# Designing an antibody Fv against Veg protein

Target, Veg protein from Bacillota: MREIGQSIVEAKARVQKIVGIPVLVKINGGRGKSSLYHGKVTALFPSIFTVELEGGEKRTFSYSDVHTKNVLFLKSKDSD

Starting Fv, numbered sequentially along each chain: VH: EVQLQQSGPELVKPGASVKISCKASGYTFTDYRMNWMKQSPEKSLEWIGEIKPKKDKTTDNQKFKAKATLTVDKSSSTAYMQLKSLTSEDSAVYYCARSSGAYWGQGTSVTVSS VL: DIVLTQSPASLAVSLGQRATISCRASESVVEDDYNQLQWYQQKPGQPPKVLIYAAKYLASGVPARFSGSGSGTDFSLNIHPVEEDDIAMYFCQQRKKPPLTFGGGTKLEIK

Predicted starting complex, target first:
Amino acid sequence: MREIGQSIVEAKARVQKIVGIPVLVKINGGRGKSSLYHGKVTALFPSIFTVELEGGEKRTFSYSDVHTKNVLFLKSKDSD
Amino acid sequence: EVQLQQSGPELVKPGASVKISCKASGYTFTDYRMNWMKQSPEKSLEWIGEIKPKKDKTTDNQKFKAKATLTVDKSSSTAYMQLKSLTSEDSAVYYCARSSGAYWGQGTSVTVSS
Amino acid sequence: DIVLTQSPASLAVSLGQRATISCRASESVVEDDYNQLQWYQQKPGQPPKVLIYAAKYLASGVPARFSGSGSGTDFSLNIHPVEEDDIAMYFCQQRKKPPLTFGGGTKLEIK
Repeated sequence: MREIGQSIVEAKARVQKIVGIPVLVKINGGRGKSSLYHGKVTALFPSIFTVELEGGEKRTFSYSDVHTKNVLFLKSKDSD
Repeated sequence: EVQLQQSGPELVKPGASVKISCKASGYTFTDYRMNWMKQSPEKSLEWIGEIKPKKDKTTDNQKFKAKATLTVDKSSSTAYMQLKSLTSEDSAVYYCARSSGAYWGQGTSVTVSS
Repeated sequence: DIVLTQSPASLAVSLGQRATISCRASESVVEDDYNQLQWYQQKPGQPPKVLIYAAKYLASGVPARFSGSGSGTDFSLNIHPVEEDDIAMYFCQQRKKPPLTFGGGTKLEIK
């Protein structure tokens, strides 16, 4: 079962490709609730990364959060 | 903190031109599109167009193509809108806004008096 | 152009009650599985303030008493319970395709 390890590597690569690029950030909560924000990945670390959301709020996610689809990055029409 | 600071109110005569500025601070200016809107007292908000600062490329509402010209100065992080051949119908409040709609300038009142 | 029709043009609601504002688009505003429909609040002398992205997602800092619903062409903004601070104009906007267009607005008053 190599898929899980490769999926985390793939998640990290996807986050690296969008550093500094305005994106839509979908955050899936419990009970079927989700939130959608305009944001930008601003810093990368070995297991986590930082997203700045509109309004100035900073959030931290792990690459596992991307792999499990607890956070998704969507193309934004607002980027240059 | 993101701010869009617009130039002050304009009182002008018919036929003149004005150039409204929108100075951006608190973010990387070239990463985001800038939009311009018109709001007159009798009318809803109207989208004039947008400019991509990095590419210096616009998408214009055809209704405003002959009226408005959008430009940027990347070195000063400032967007501009020039309105030409002004008539009383151009009297309105004009806004710049970052494309998501989360950040708007304070508005610039333009009054065209005969 | 995609035409947005808001109704009613004016609405008076008692404190604590529900206000419902409708926005109807002349064609679908769906793009990439999201409704490209945004709601704004505008108080006198101020620029518009975004309330809701993509028909239903609250913007940062917006109170939970605001909610959005609908899909395709028919959308609603709900305010419950209505508070005095909600006296404002409300606009919908489609962001699917240029020219980006706004509804005509709805004025909310407290009776």

All structures and binding changes here are computed predictions, unconfirmed by measurement.

## Mutant 1

Heavy Y32L replaces a CDR-H1 ring lying against target P22 and K40. Heavy Y103I replaces a CDR-H3 ring that touches target E54 and hydrogen-bonds to the G55 backbone. This binder is predicted to bind far more weakly than the starting design, which remains the running best. No reliable complex emerges, so neither mutation can be singled out.

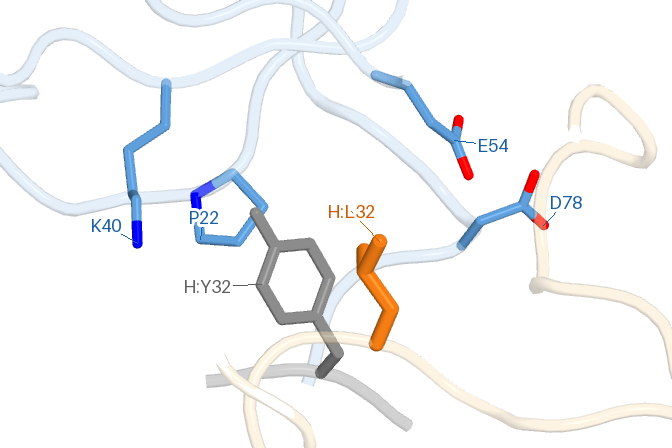
Heavy Y32L near target P22, K40, E54 and D78, with the old side chain gray, the new orange and the target blue. The close-ups each come from a single predicted structure, whose polar contacts are dashed; the text follows the consensus of the predictions, so the two can differ.

## Mutant 2

Heavy S100T alters a CDR-H3 serine that touches target H38 and bonds through its backbone to D78. Light Y34L removes a CDR-L1 tyrosine that hydrogen-bonds to target K26 and touches L74. If both were made, binding would probably improve, so they are carried forward.

Heavy T100 nestles against target H38, E54 and D78 and hydrogen-bonds to E54, while light L34 meets target L36. Threonine may fill the site better while keeping a hydroxyl, though either mutation could be responsible.

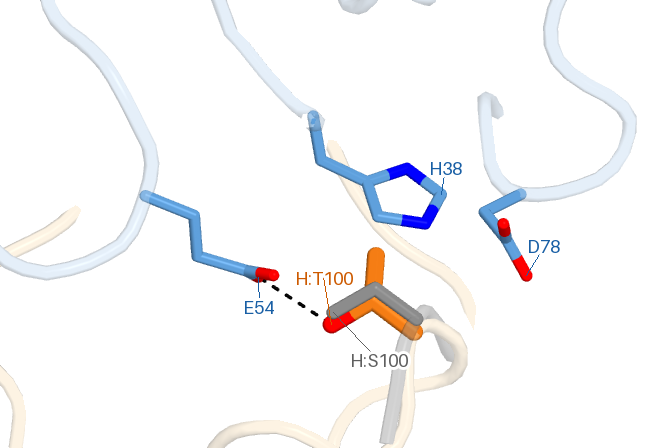
Heavy S100T with target H38, E54 and D78.

## Mutant 3

Heavy S99G removes a CDR-H3 side chain beside target D78. Light V29L, in CDR-L1, changes a residue without lasting target contact. The pair seems to leave predicted affinity about where it was, and is not kept. Heavy G99 and T100 bond to target D78 through their backbones, perhaps offsetting the salt bridge that light R95 loses there.

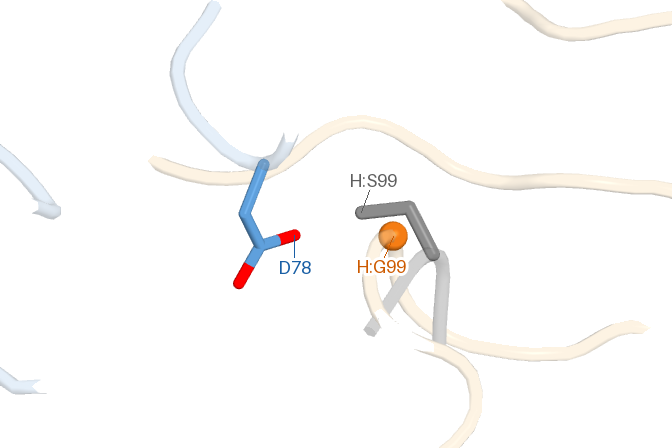
Heavy S99G with target D78.

## Mutant 4

Heavy K52R changes a CDR-H2 lysine resting against target D80, and light Q36Y a CDR-L1 glutamine that grazes target K77. This variant is predicted to bind more strongly and becomes the running best.

Heavy R52 stays against target D80, and light Y36 now lies against K77. An aromatic ring suits lysine's long hydrocarbon stem, which may explain the gain, although arginine's share is unknown.

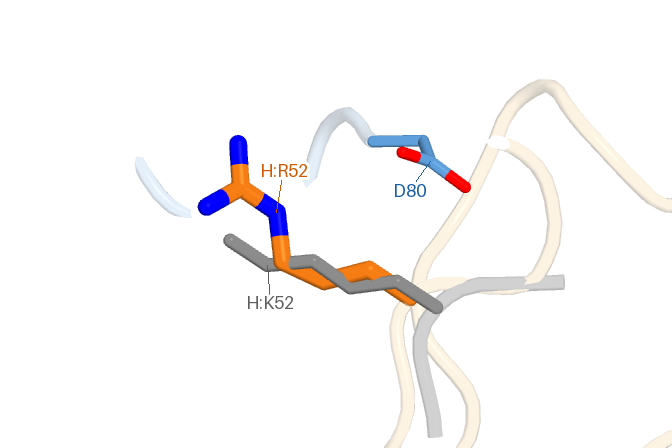
Heavy K52R with target D80.

## Mutant 5

Heavy K54R alters a CDR-H2 residue that touches target D80 and bonds to it through the backbone. Light A55G, in CDR-L2, trims a residue with no stable target contact. Basically, predicted binding hardly moves, and neither is retained. Heavy R54 repeats the lysine's contacts, as one might expect when the hydrogen bond comes from the main chain.

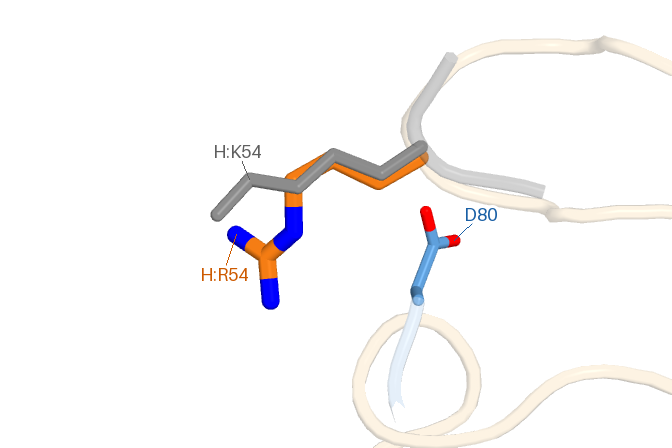
Heavy K54R with target D80.

## Mutant 6

Light Y53E replaces a framework tyrosine that touches target H38 and hydrogen-bonds to E54. Light R95K changes the CDR-L3 salt-bridge partner of target D78. This binder is modelled as binding more weakly than the running best and is dropped.

Light K95 keeps the bridge. Light E53 bonds to target H38, but both it and heavy T100 lack the former bonds to E54. A new carboxylate near this acidic target residue is plausibly unfavorable.

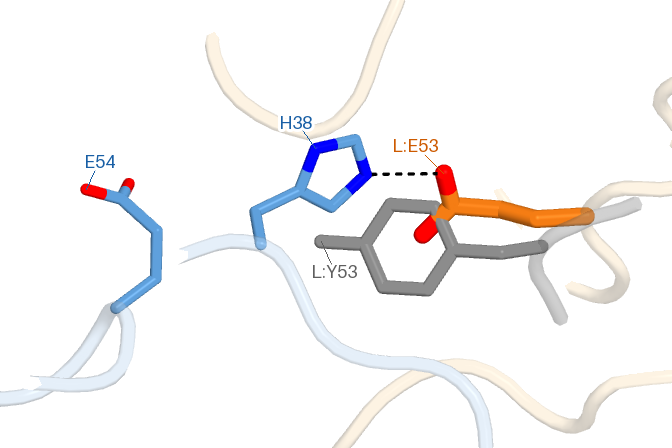
Light Y53E with target H38 and E54.

## Mutant 7

Heavy K54R returns beside target D80, now with heavy D56G, which removes a CDR-H2 aspartate that makes no persistent target contact. With these mutations, binding is expected to improve, and both join the running best.

Heavy R54 keeps the same contacts, and heavy P53 now also touches target D80. Since K54R brought no evident gain in mutant 5, D56G may matter more, perhaps by relaxing the loop or removing negative charge near the target's acidic tail.

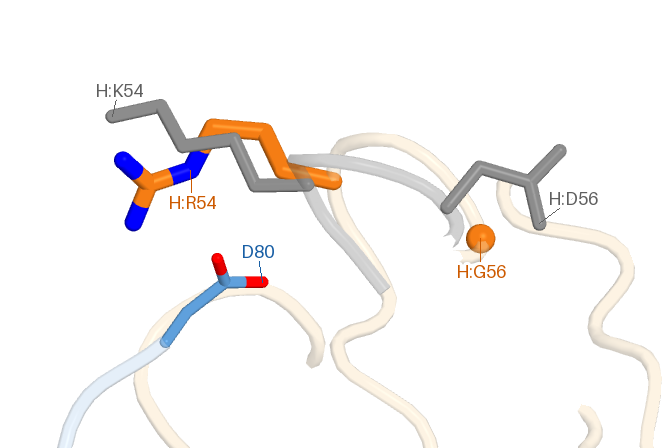
Heavy K54R and D56G with target D80.

## Mutant 8

Heavy S99K lengthens a serine that hydrogen-bonds to the target D78 backbone, and light Y36W enlarges the ring against target K77. It would seem that predicted affinity ends up far lower, so both are discarded.

Heavy K99 bonds to the target K77 backbone, which heavy R33 releases, while light W36 still touches K77. Two larger side chains may crowd this stretch.

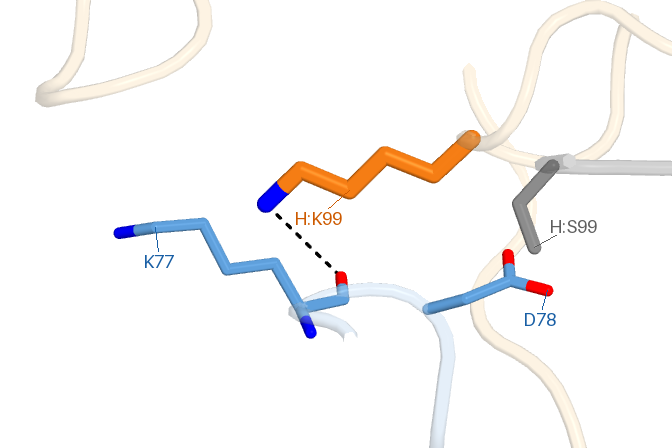
Heavy S99K with target K77 and D78.

## Mutant 9

Heavy Y32T removes the ring now touching target P22 and D78. Heavy R54H changes the arginine against target D80. The variant is computed to bind less strongly than the running best and is set aside.

Heavy H54 preserves the contacts, but heavy T32 only brushes target D78 and D80, and heavy D31 loses a backbone bond to D80. Lost aromatic packing is the likelier cause.

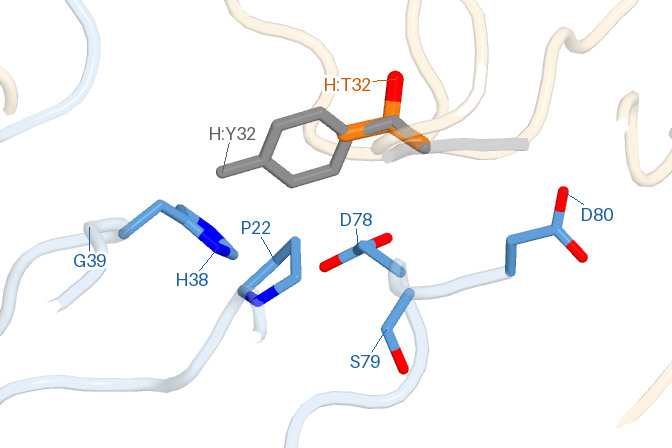
Heavy Y32T near target P22, D78 and D80.

## Mutant 10

Heavy R33N shortens a CDR-H1 arginine that hydrogen-bonds to the backbone of target K77, D78 and S79. Heavy G101F adds a ring at a CDR-H3 position without steady target contact. Basically, the pair pushes predicted binding sharply downward and is rejected.

Of those bonds, heavy N33 keeps only the main-chain one to target D78, probably for lack of reach. Heavy F101 finds no partner and may also strain its loop.

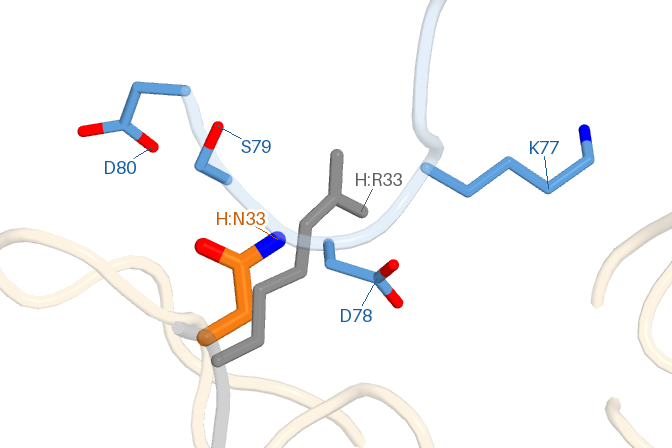
Heavy R33N with target K77, D78, S79 and D80.

## Mutant 11

Heavy R54N changes the residue beside target D80, and heavy R98N a CDR-H3 arginine that now forms a salt bridge with target E54. This binder is predicted to bind more weakly, so the running best stands.

Heavy N54 adds a hydrogen bond to target D80. Heavy N98 offers target E54 only a neutral hydrogen bond, and light Y53 loses its own. Removing two positive charges facing acidic residues probably outweighs the addition.

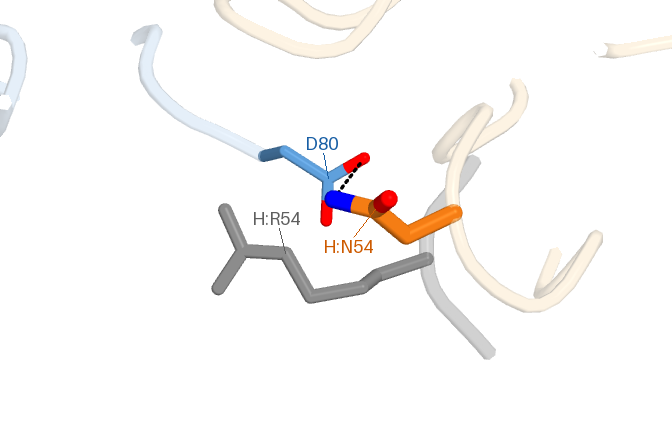
Heavy R54N with target D80.

## Mutant 12

Heavy R54K restores lysine beside target D80, while heavy T100H replaces the threonine among target H38, E54 and D78. If both were made, binding would probably be severely compromised, and neither is kept.

Heavy K54 retains its contacts, and heavy H100 hydrogen-bonds to all three target neighbors. However, heavy R98 loses its bridge to target E54, and heavy Y103 no longer rests against that residue. The bulkier ring may displace more valuable interactions than it creates.

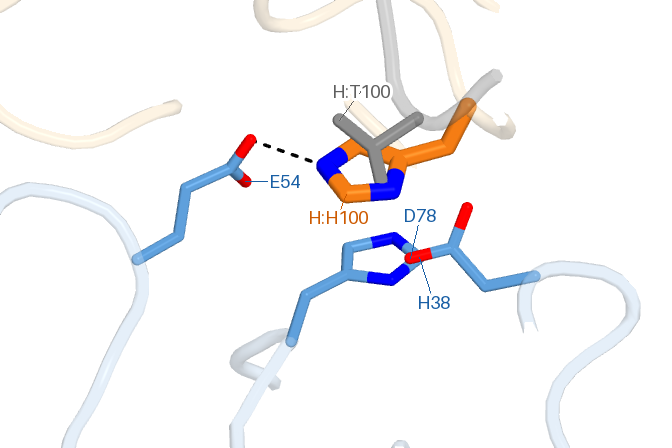
Heavy T100H with target H38, E54 and D78.

## Mutant 13

Heavy A102S adds a hydroxyl to a CDR-H3 alanine touching target E54, and light R95K again changes the partner of target D78. Predicted affinity appears essentially unchanged, and the running best stays.

Heavy S102 hydrogen-bonds to target E54, and light K95 preserves the salt bridge. Lysine thus seems adequate here, which points to light Y53E as the liability in mutant 6.

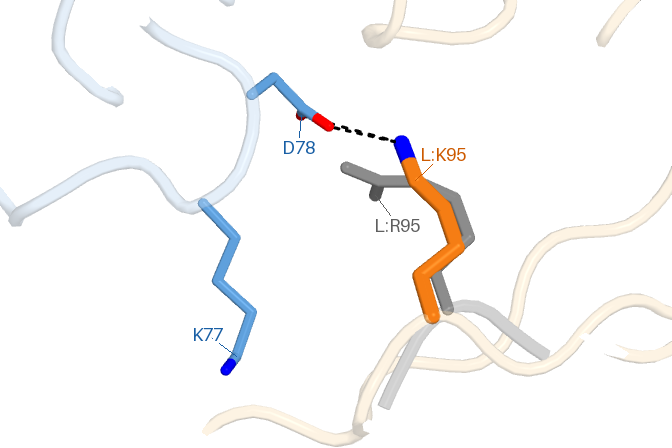
Light R95K with target K77 and D78.

## Mutant 14

Heavy T100L removes the hydroxyl bonded to target E54, and light R95T removes the charge paired with target D78. The variant is expected to bind much less strongly and is abandoned. Its placement on the target is too uncertain to interpret, though both mutations take away partners of acidic residues.

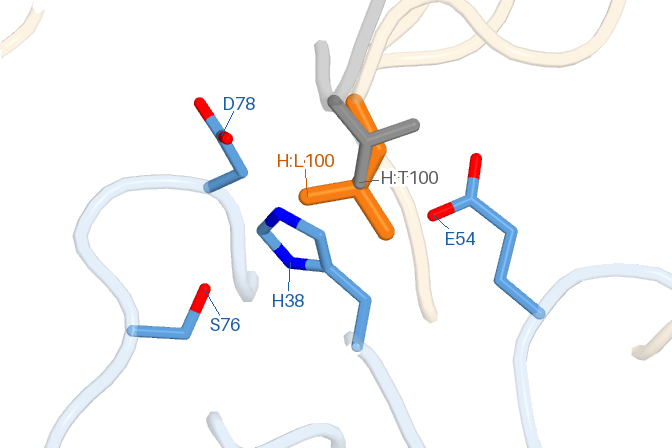
Heavy T100L near target H38, E54 and D78.

## Mutant 15

Light Y57R replaces a CDR-L2 ring lying along target strand residues S34, S35 and L36. Light R95N neutralizes the partner of target D78. Basically, predicted binding plunges, and neither advances. No dependable binding arrangement is found, so lost packing, lost charge pairing or both could be responsible.

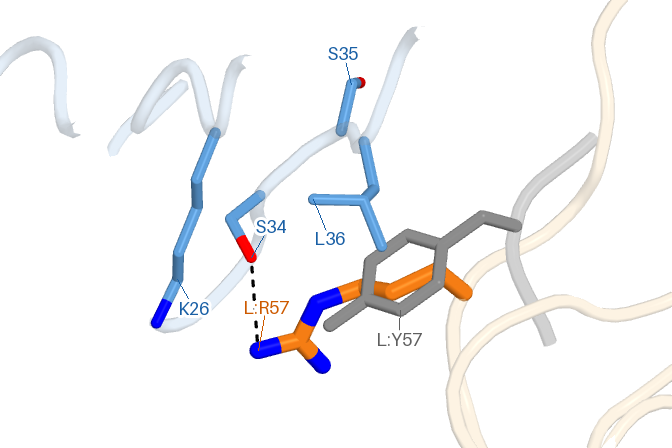
Light Y57R near target K26, S34, S35 and L36.

## Mutant 16

Heavy P53S replaces the CDR-H2 proline touching target D80, and heavy T100L again replaces the threonine bonded to target E54. This binder is computed to bind far more weakly and is discarded. As in mutant 14, the complex is uncertain, casting suspicion on the shared leucine without isolating it.

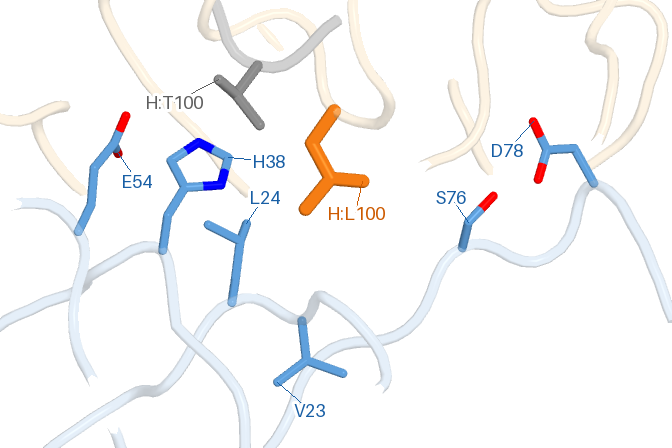
Heavy T100L near target L24, H38, E54 and D78.

## Mutant 17

Heavy D31Y replaces a CDR-H1 aspartate that touches target P22 and forms a salt bridge with K40. Heavy T100I swaps the hydroxyl facing target E54 for hydrocarbon. With both, binding would probably suffer greatly, so the running best is unchanged.

Heavy Y31 touches target G20 but cannot form the bridge, and heavy I100 has no lasting target contact. Both sites appear to prefer their original polar groups.

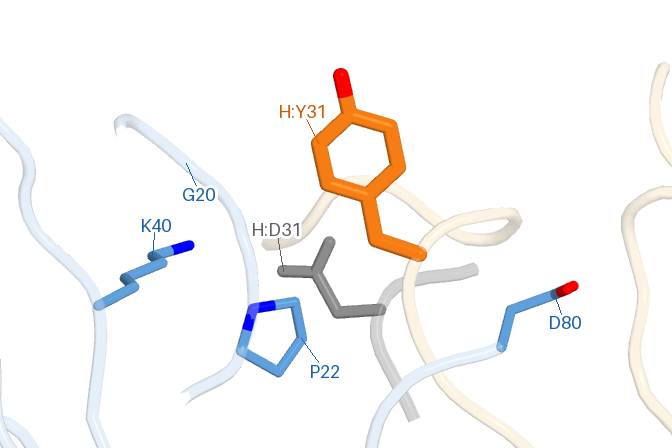
Heavy D31Y with target G20, P22, K40 and D80.

## Mutant 18

Heavy A102L enlarges the alanine against target E54, and light R95Y replaces the arginine paired with target D78. Predicted affinity comes out far lower, and the pair is dropped.

Heavy L102 touches target H38 instead, and light Y95 touches K77. The bridges from light R95 and heavy R98 both disappear, suggesting that the new packing poorly replaces charge pairing.

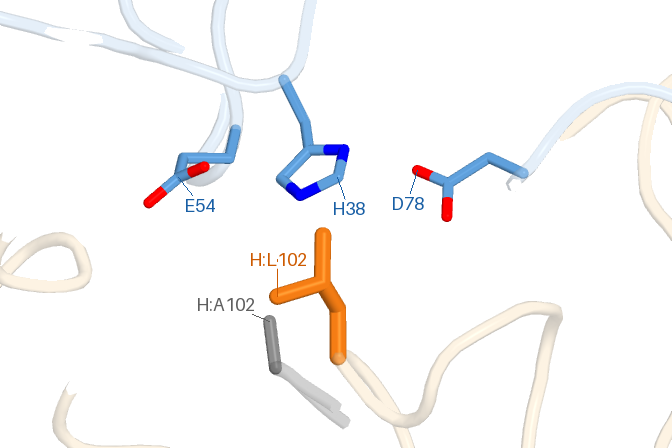
Heavy A102L with target H38, E54 and D78.

## What the target wants

The best design overall is mutant 7, predicted to bind far more strongly than the start. It carries heavy K52R, K54R, D56G and S100T, with light Y34L and Q36Y.

Final sequence: VH: EVQLQQSGPELVKPGASVKISCKASGYTFTDYRMNWMKQSPEKSLEWIGEIRPRKGKTTDNQKFKAKATLTVDKSSSTAYMQLKSLTSEDSAVYYCARSTGAYWGQGTSVTVSS VL: DIVLTQSPASLAVSLGQRATISCRASESVVEDDLNYLQWYQQKPGQPPKVLIYAAKYLASGVPARFSGSGSGTDFSLNIHPVEEDDIAMYFCQQRKKPPLTFGGGTKLEIK

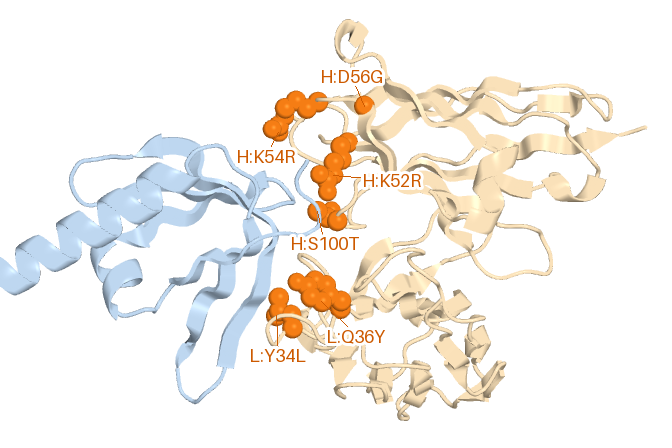
The final complex, with the target pale blue, the binder pale orange and side chains that differ from the start as orange spheres.

Because mutations came in pairs, individual preferences remain inferences. The predictions favor gripping the target's K77–D80 tail with arginine at heavy 33, arginine or lysine at light 95, and basic residues at heavy 52 and 54, with glycine at heavy 56. Around target H38 and E54, they favor compact, polar threonine at heavy 100, arginine at heavy 98 and a small residue at heavy 102. Heavy D31 supplies the negative charge for target K40, while tyrosines at heavy 32 and 103 and light 36, 53 and 57 provide broad packing surfaces.

The predictions argue against bulky or purely hydrophobic side chains at heavy 100, crowding near target K77, an acid beside target E54, and giving up the salt bridges or aromatic packing of these positions.